The target is an amidase from Gammaproteobacteria: MLVALQAGNIVARYAKLHLYDAFAIQESRRVDAGNEIAPLLEVEGMKVGLMTCYDLRFPELALAQALQGAEILVLPAAWVRGPLKEHHWSTLLAARALDTTCYMVAAGSAGNKNIGQSRIIDPFGVTIAAASEMPALIMAEVTPERVRQVRAQLPVLNNRRFAPPQLL

The starting design is an 82-residue minibinder: RKNYGADIDDNIHVIVNSDDPDNVPVIAIKKDKKGRLRARVLQATPEQVGVDEDSTEDEIIDANAKAITKAVKEFLEEEARQ

A model of the two together, with the target as the first chain:
């Protein structure tokens, strides 16, 4: 479950559309969230799309949010260790940022089971802050000007030849 | 509609995943003192109160939101004093 809070209030709840983990996620909540994409949040004039964990592996969610006007994609996740999982994490995060020309802000839980490796990636797919496998604070400035600059050079959202993704 | 931190700064936007209550990945998007919008990533280990094996999903969500909001606010306030 992903929860967004503003001024101490829950302003959004999102259960991941793509079910994977059995221990921390209830079926009834996942089924309900499976019928809708979380609304964009507006934060200080920028639009923020919500994603979590397994959603990273499915490009359609990020694209749908970008087409609704997202400028920042946020992905808090417990990315469990496994073969090549760090490589999947790094590859997919950069790809999602670049494919949508959005910032990607990925918070990877760090611990015995999870890989850490939090990243902030700009709309051109460049990592602008990164953590190791250890718990750490990372930060970077995010600006609408950078999003506009990148989208002027690389207007992939306007040049598409497929219909927008639709949730089944 | 519940308020989980009435004393939290109105400009703080906290986005959390509650799948692991001991190692909570947190994204906070807030302007710094110079007015620059910053995305921050941290990990919180909030102390949860008032949940047990019999707690409902909504009770668990409420307790997590309250504990995480408090822990994140305290962390950001301490950092700002440095």
């Amino acid at each position: 479950m992903l929860v967004a809070l503003q001024a101490g209030n829950i302003v959004a709840r999102y259960a991941k559309l793509h079910l994977y983990d059995a221990f921390a996620i209830q079926e009834s909540r996942r089924v309900d969230a499976g019928n809708e994409i979380a609304p964009l949040l507006e934060v200080e004039g920028m639009k923020v799309g919500l994603m979590t964990c397994y959603d990273l592996r499915f490009p359609e969610l990020a694209l749908a949010q970008a087409l609704q006007g997202a400028e920042i994609l946020v992905l808090p996740a417990a990315w469990v260790r496994g073969p090549l999982k760090e490589h999947h994490w790094s590859t997919l995060l950069a790809a999602r940022a670049l494919d949508t020309t959005c910032y990607m802000v990925a918070a990877g839980s760090a611990g015995n089971k999870n890989i850490g490796q939090s990243r902030i990636i700009d709309p051109f797919g460049v990592t602008i802050a990164a953590a190791s496998e250890m718990p750490a604070l990372i930060m970077a400035e995010v600006t609408p000007e950078r999003v506009r600059q990148v989208r002027a050079q690389l207007p992939v959202l306007n040049n598409r030849r497929f219909a927008p993704p639709q949730l089944l | 509609r519940k308020n989980y931190g009435a004393d939290i700064d109105d400009n703080i936007h906290v986005i959390v995943n509650s799948d692991d209550p001991d190692n909570v990945p947190v994204i906070a998007i807030k302007k710094d003192k110079k007015g620059r919008l910053r995305a921050r990533v941290l990990q919180a280990t909030p102390e949860q109160v008032g949940v047990d094996e019999d707690s409902t999903e909504d009770e668990i969500i409420d307790a997590n939101a309250k504990a995480i909001t408090k822990a994140v606010k305290e962390f950001l306030e301490e950092e700002a004093r440095q």

The site consists largely of target strands. The binder's first strand pairs with the target's backbone at Val3 and Leu5, and its third pairs along Ile138 to Val142. Its second strand covers a hydrophobic patch that includes the target's Val74, Pro76, Val105 and Ala107.

All structures and outcomes here come from computation, and none from measurement. Each mutant is made from, and compared with, the best design so far, and only improvements are carried forward.

## Mutant 1: Pro25Ala

Binder Pro25, in the loop before the second strand, rests against the target's Pro76, Ala107 and Ser109. What happens when alanine replaces its ring?

Prediction: The mutant is expected to be a much stronger binder, and becomes the best design so far. Ala25 touches the target's Pro76, Ala107 and Gly108, and its backbone hydrogen-bonds to Ser109. Removing the ring frees a backbone NH and probably lets the loop settle better, although binder Asn3 loses contacts elsewhere.

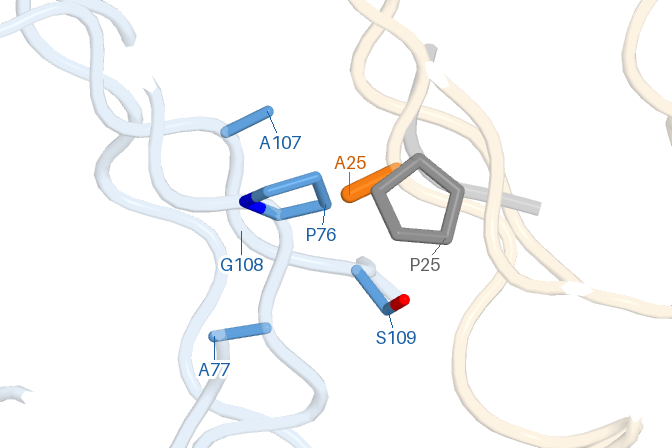
Pro25Ala is shown with the old side chain gray, the new one orange, and target Pro76, Ala107, Gly108 and Ser109 blue. The close-ups each come from a single predicted structure, whose polar contacts are dashed; the text counts only contacts that most of the models share.

## Mutant 2: Ile8Tyr

Ile8, in a binder loop, only grazes the target's Ala7 and Gly8. What would a larger, aromatic side chain do?

Prediction: Binding is expected to stay about the same. Tyrosine merely brushes target Ala7, so its extra surface apparently goes unused.

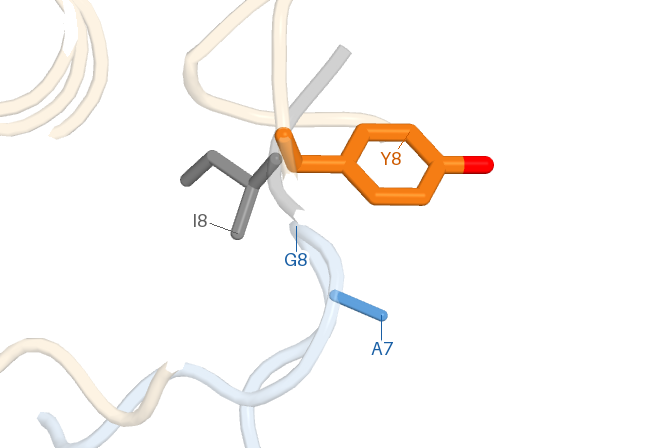
Ile8Tyr is shown beside target Ala7 and Gly8.

## Mutant 3: Asn17Ile

Asn17, on the binder's first strand, hydrogen-bonds to the backbone of target Met1. How does nonpolar isoleucine compare?

Prediction: An about equally strong binder is expected. Ile17 gives up that bond, but touches target Leu5 and pairs with the backbone of Val3. Neighbouring contacts shift too, suggesting that the strand rearranges without net gain.

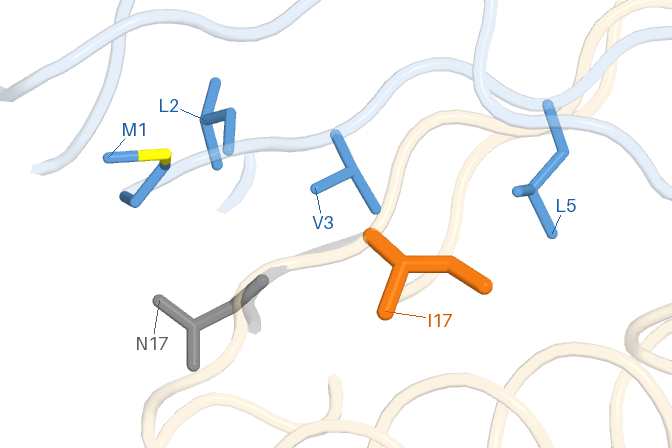
Asn17Ile appears with target Met1, Leu2, Val3 and Leu5.

## Mutant 4: Leu37Val

On the binder's third strand, Leu37 contacts the target's Glu44, Met46 and Val142. Does shortening it to valine matter?

Prediction: Little change in binding is expected. Valine loses target Met46 but retains the other contacts, including a backbone bond to Val142, which may matter more than side-chain reach.

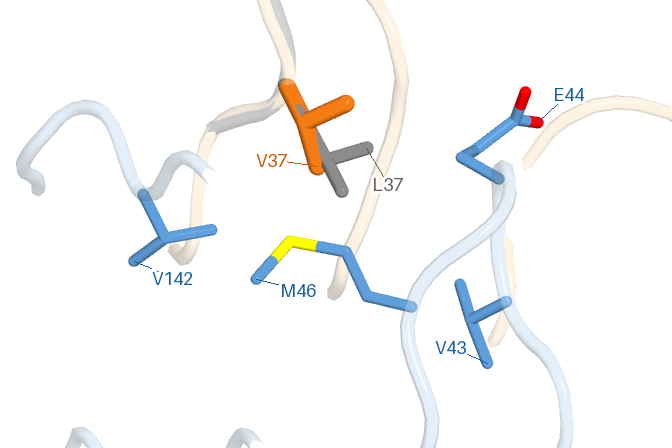
Leu37Val is shown among target Glu44, Met46 and Val142.

## Mutant 5: Tyr4Phe

Binder loop residue Tyr4 lies against the target's Leu5 and Ile10 and shares a backbone hydrogen bond with Gly8. What follows from removing its hydroxyl?

Prediction: The mutant is expected to bind about as well. Phenylalanine preserves all these contacts, so the ring and backbone seem to do the work.

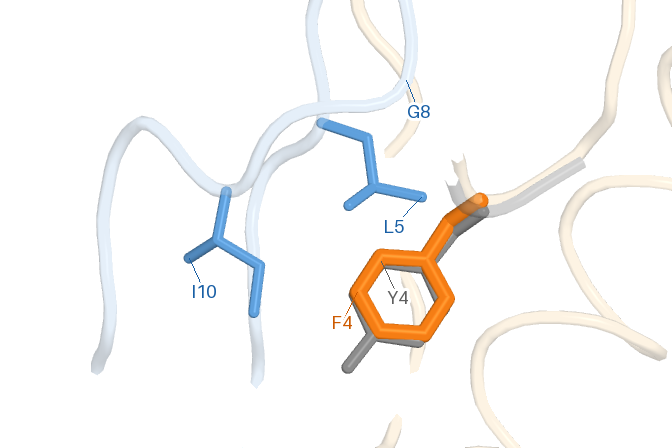
Tyr4Phe appears beside target Leu5, Gly8 and Ile10.

## Mutant 6: Ala65Met

From the binder's helix, Ala65 scarcely reaches target Leu5. What does the longer methionine do?

Prediction: Expected binding is essentially unchanged. Met65 does settle against target Leu5, but contacts elsewhere come and go, perhaps offsetting this small hydrophobic gain.

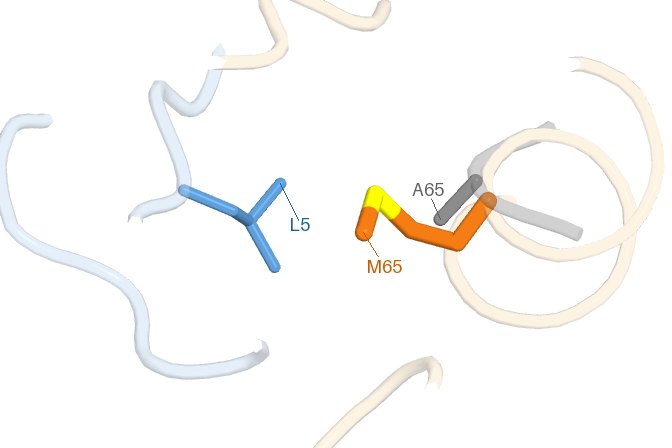
Ala65Met is shown with target Leu5.

## Mutant 7: Val16Trp

Val16, on the binder's first strand, pairs through its backbone with target Val3. How does tryptophan fare here?

Prediction: This is expected to be a weaker binder. The backbone bond survives, but the indole gains no target contact, and nearby binder Ser18 loses its packing against target Met1. The bulky ring may disturb a strand that valine suits well.

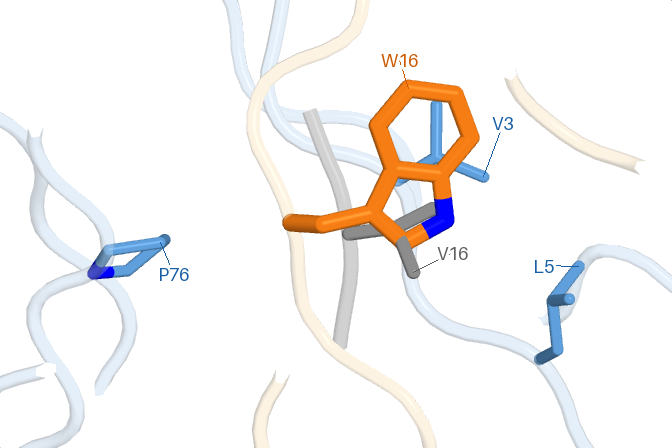
Val16Trp appears with target Val3, Leu5 and Pro76.

## Mutant 8: Val16Ile

Binder Val16 therefore remains, with its backbone bond to target Val3. What if the replacement is isoleucine?

Prediction: A comparable binder is expected. Ile16 holds the bond and adds contact with target Leu5. Like valine, and unlike tryptophan, it is compact and beta-branched, which probably explains why the strand tolerates it.

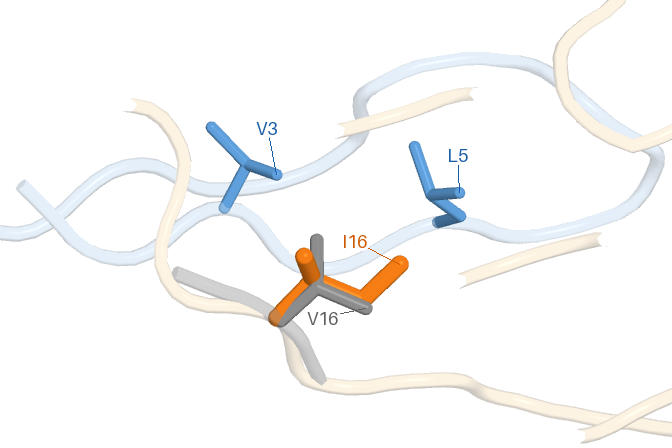
Val16Ile is shown next to target Val3 and Leu5.

## Mutant 9: Val41Trp

Val41, on the binder's third strand, sits against the target's Ala107, Ile120 and Ile138, pairing with the backbone of Ile138. What comes of putting tryptophan there?

Prediction: A much weaker binder is expected. Trp41 retains those contacts, reaches the target's Arg119, Ala129 and Met139, and hydrogen-bonds to Ser118. Touching more residues need not mean fitting better, and the ring probably crowds a space suited to valine.

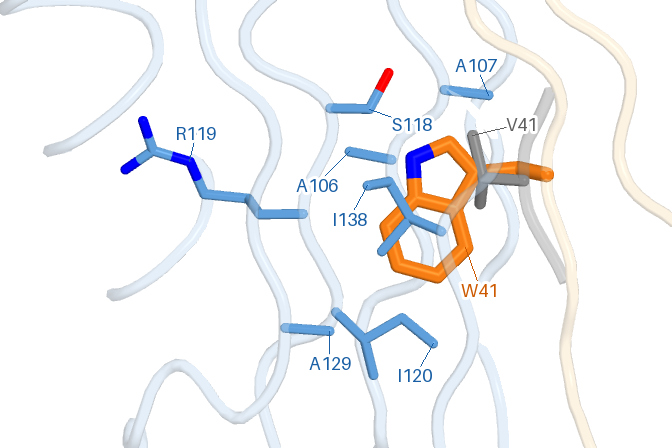
Val41Trp appears among target Ala107, Ser118, Ile120 and Ile138.

## Mutant 10: Ile15Val

Ile15, on the binder's first strand, meets the target's hydrophobic Leu50 and Val74. What is the effect of trimming one carbon?

Prediction: The expected strength hardly moves. Valine reaches both target residues, so the extra carbon appears dispensable.

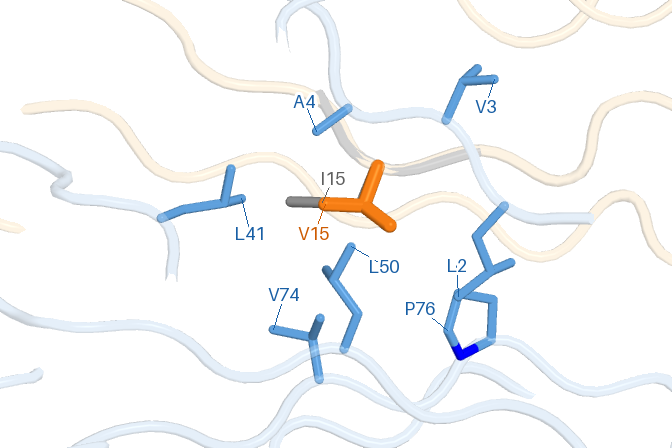
Ile15Val is shown with target Ala4, Leu50 and Val74.

## Mutant 11: Asp22Glu

Binder loop residue Asp22 forms a salt bridge with target Lys113, and its backbone bonds to target Ser109. How does a longer acid behave?

Prediction: It is expected to give a similar binder. Glu22 retains the backbone bond but loses the salt bridge, suggesting that this charge pair contributes little.

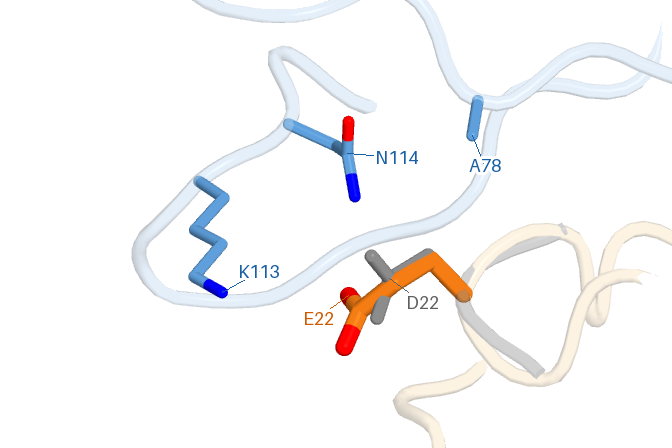
Asp22Glu appears near target Ala78, Lys113 and Asn114.

## Mutant 12: Gln43Leu

Gln43, on the binder's third strand, hydrogen-bonds to the target's backbone at Gln117, Ser118, Ser132 and Met134, and to the Ser118 side chain. What happens with leucine, similar in size but nonpolar?

Prediction: The mutant is expected to be a far weaker binder. Leu43 keeps a backbone pairing with target Ala136 and touches Gly108, Ala110 and Pro135, among others, but the side-chain hydrogen bonds vanish. It probably leaves polar target groups covered and without partners.

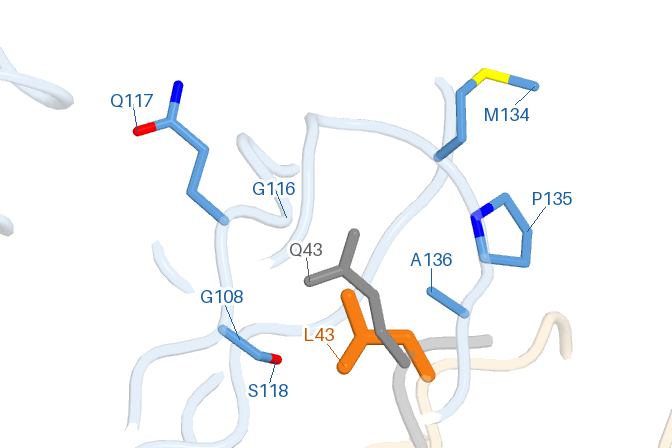
Gln43Leu is shown among target Gln117, Ser118, Met134 and Ala136.

## Mutant 13: His13Tyr

On the binder's first strand, His13 hydrogen-bonds to the target's Gln6 and leans on Leu41 and Val43. Does a different polar ring change anything?

Prediction: No appreciable difference in binding is expected. Tyrosine reproduces both the hydrogen bond and the packing, so either ring seems to serve.

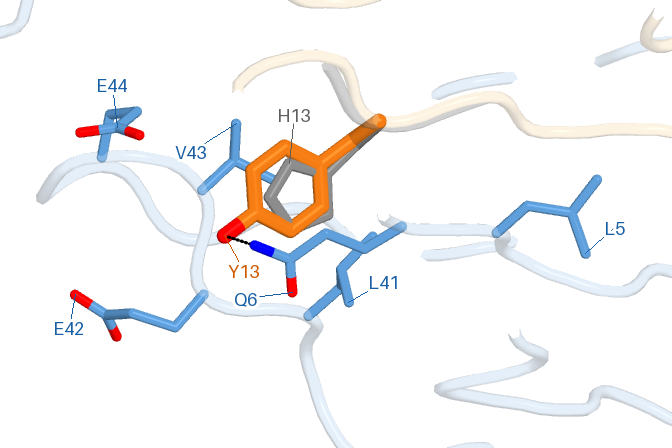
His13Tyr appears beside target Gln6, Leu41 and Val43.

## Mutant 14: Arg40Phe

Arg40, on the binder's third strand, lies along target Met139. What results from exchanging its charge for an aromatic ring?

Prediction: This mutant is expected to be a stronger binder, so Arg40Phe joins Pro25Ala in the best design so far. Phe40 covers target Leu137 as well as Met139, and binder Leu42 also meets Leu137. These nonpolar target side chains likely suit a phenyl ring better than a charged group.

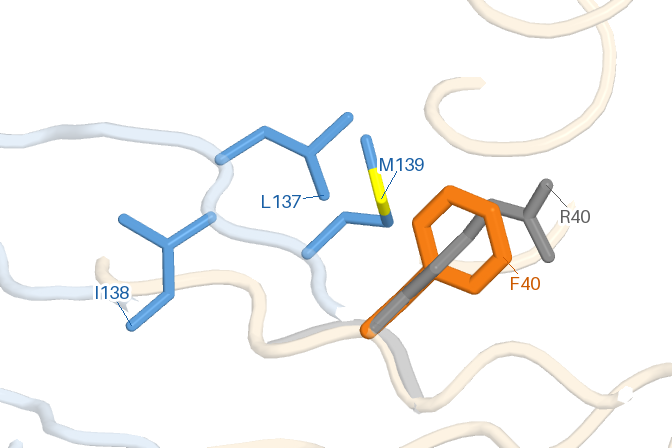
Arg40Phe is shown with target Leu137, Ile138 and Met139.

## Mutant 15: Asn23Thr

Asn23, in a binder loop, touches the target's Ala77 and Ala78. How does threonine do in its place?

Prediction: Binding is expected to remain much as it is. Thr23 touches only target Ala77, and binder Ala25 loses its bond to target Ser109. That bond alone is therefore unlikely to explain the benefit of Pro25Ala.

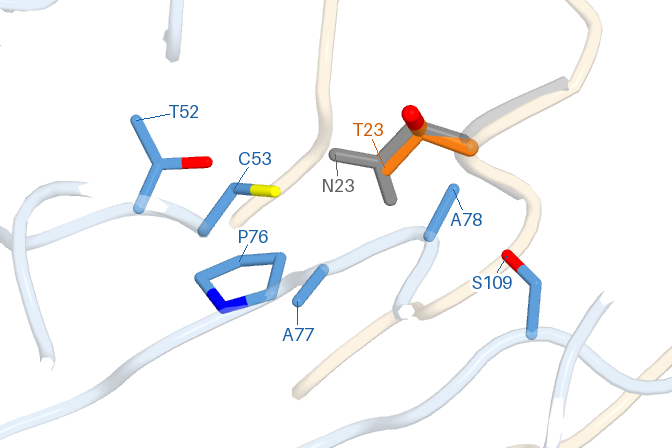
Asn23Thr appears near target Ala77, Ala78 and Ser109.

## Mutant 16: Ile27Tyr

From the binder's second strand, Ile27 nestles among the target's Val74, Leu75, Pro76, Val105 and Ala107. What does tyrosine make of this patch?

Prediction: The result is expected to be a weaker binder. Tyr27 retains those neighbours and adds hydrogen bonds to the target's backbone, but binder Ala25 loses target Pro76 and binder Ile29 loses target Val48. The larger, more polar side chain may disrupt the surrounding hydrophobic fit.

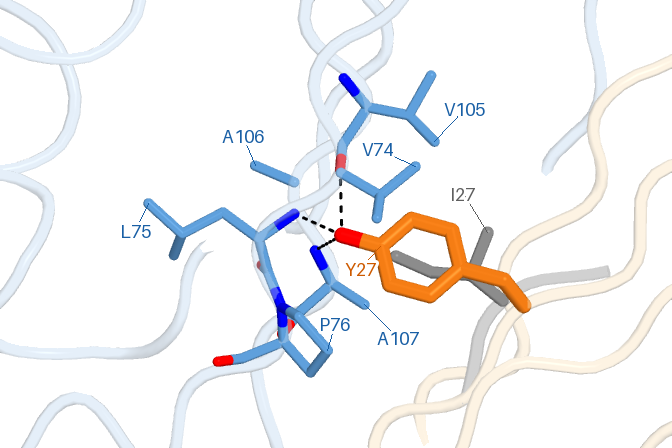
Ile27Tyr is shown among target Val74, Leu75, Pro76, Val105 and Ala107.

## Mutant 17: Tyr4Phe

Binder Tyr4 still contacts the target's Leu5, Gly8 and Ile10. With Phe40 now in the binder, what does removing the hydroxyl do?

Prediction: Once again, about equal binding is expected. Phe4 makes the same contacts, so the hydroxyl seems unnecessary in either setting.

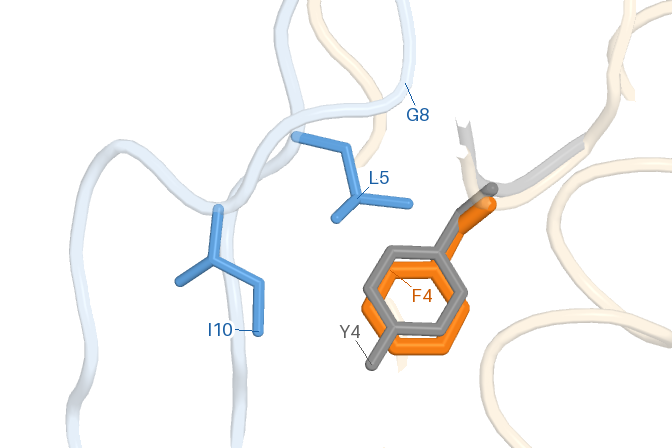
Tyr4Phe is shown with target Leu5, Gly8 and Ile10.

## Mutant 18: Asn17Tyr

In the best design so far, binder Asn17 only skims the target's Met1 and Leu2. What happens when tyrosine extends from this strand position?

Prediction: The mutant is expected to be neither clearly stronger nor clearly weaker. Tyr17 contacts the target's Leu2 and Ala77 and hydrogen-bonds to Thr52 and the Pro76 backbone. Binder His13, Asp19 and Asp22 lose contacts, possibly cancelling the gain.

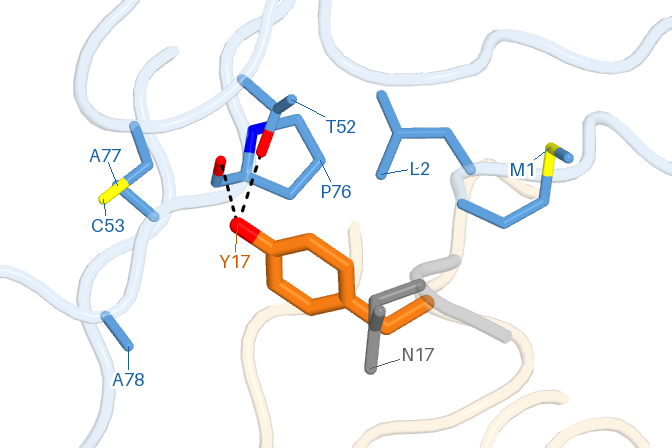
Asn17Tyr appears with target Leu2, Thr52, Pro76 and Ala77.

## The best design and what the target wants

The best design overall carries Pro25Ala/Arg40Phe and is expected to be a much stronger binder than the start: RKNYGADIDDNIHVIVNSDDPDNVAVIAIKKDKKGRLRAFVLQATPEQVGVDEDSTEDEIIDANAKAITKAVKEFLEEEARQ

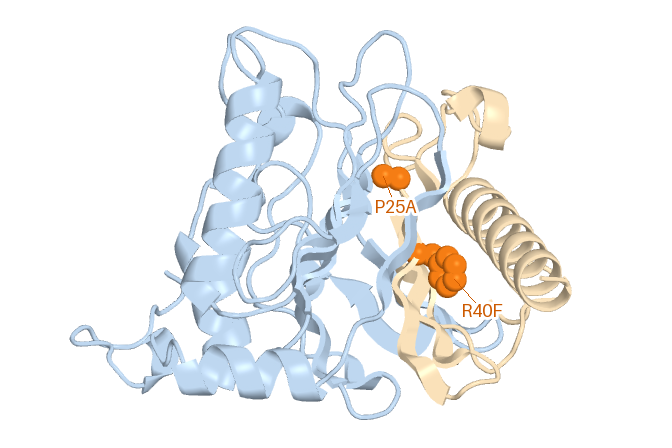
The whole complex shows the target in pale blue and the binder in pale orange, with the Pro25Ala/Arg40Phe side chains as orange spheres.

The predictions favor a binder whose strands pair with the target's backbone around Val3 to Leu5 and Ala136 to Val142. On that framework, they prefer alanine to proline at binder position 25, and phenylalanine to arginine at 40, over the target's Leu137 and Met139. They also favor compact aliphatic side chains at binder positions 27 and 41, and glutamine at 43 to satisfy the target's polar backbone groups.

The replacements to avoid, by these predictions, are bulky aromatics at binder positions 16, 27 and especially 41, and a nonpolar side chain at 43. Binder positions 4, 8, 13, 15, 17, 22, 23, 37 and 65 tolerate the replacements tried, without clear benefit. Added contacts alone are a poor guide here, and the predictions instead favor side chains whose size and polarity match their surroundings.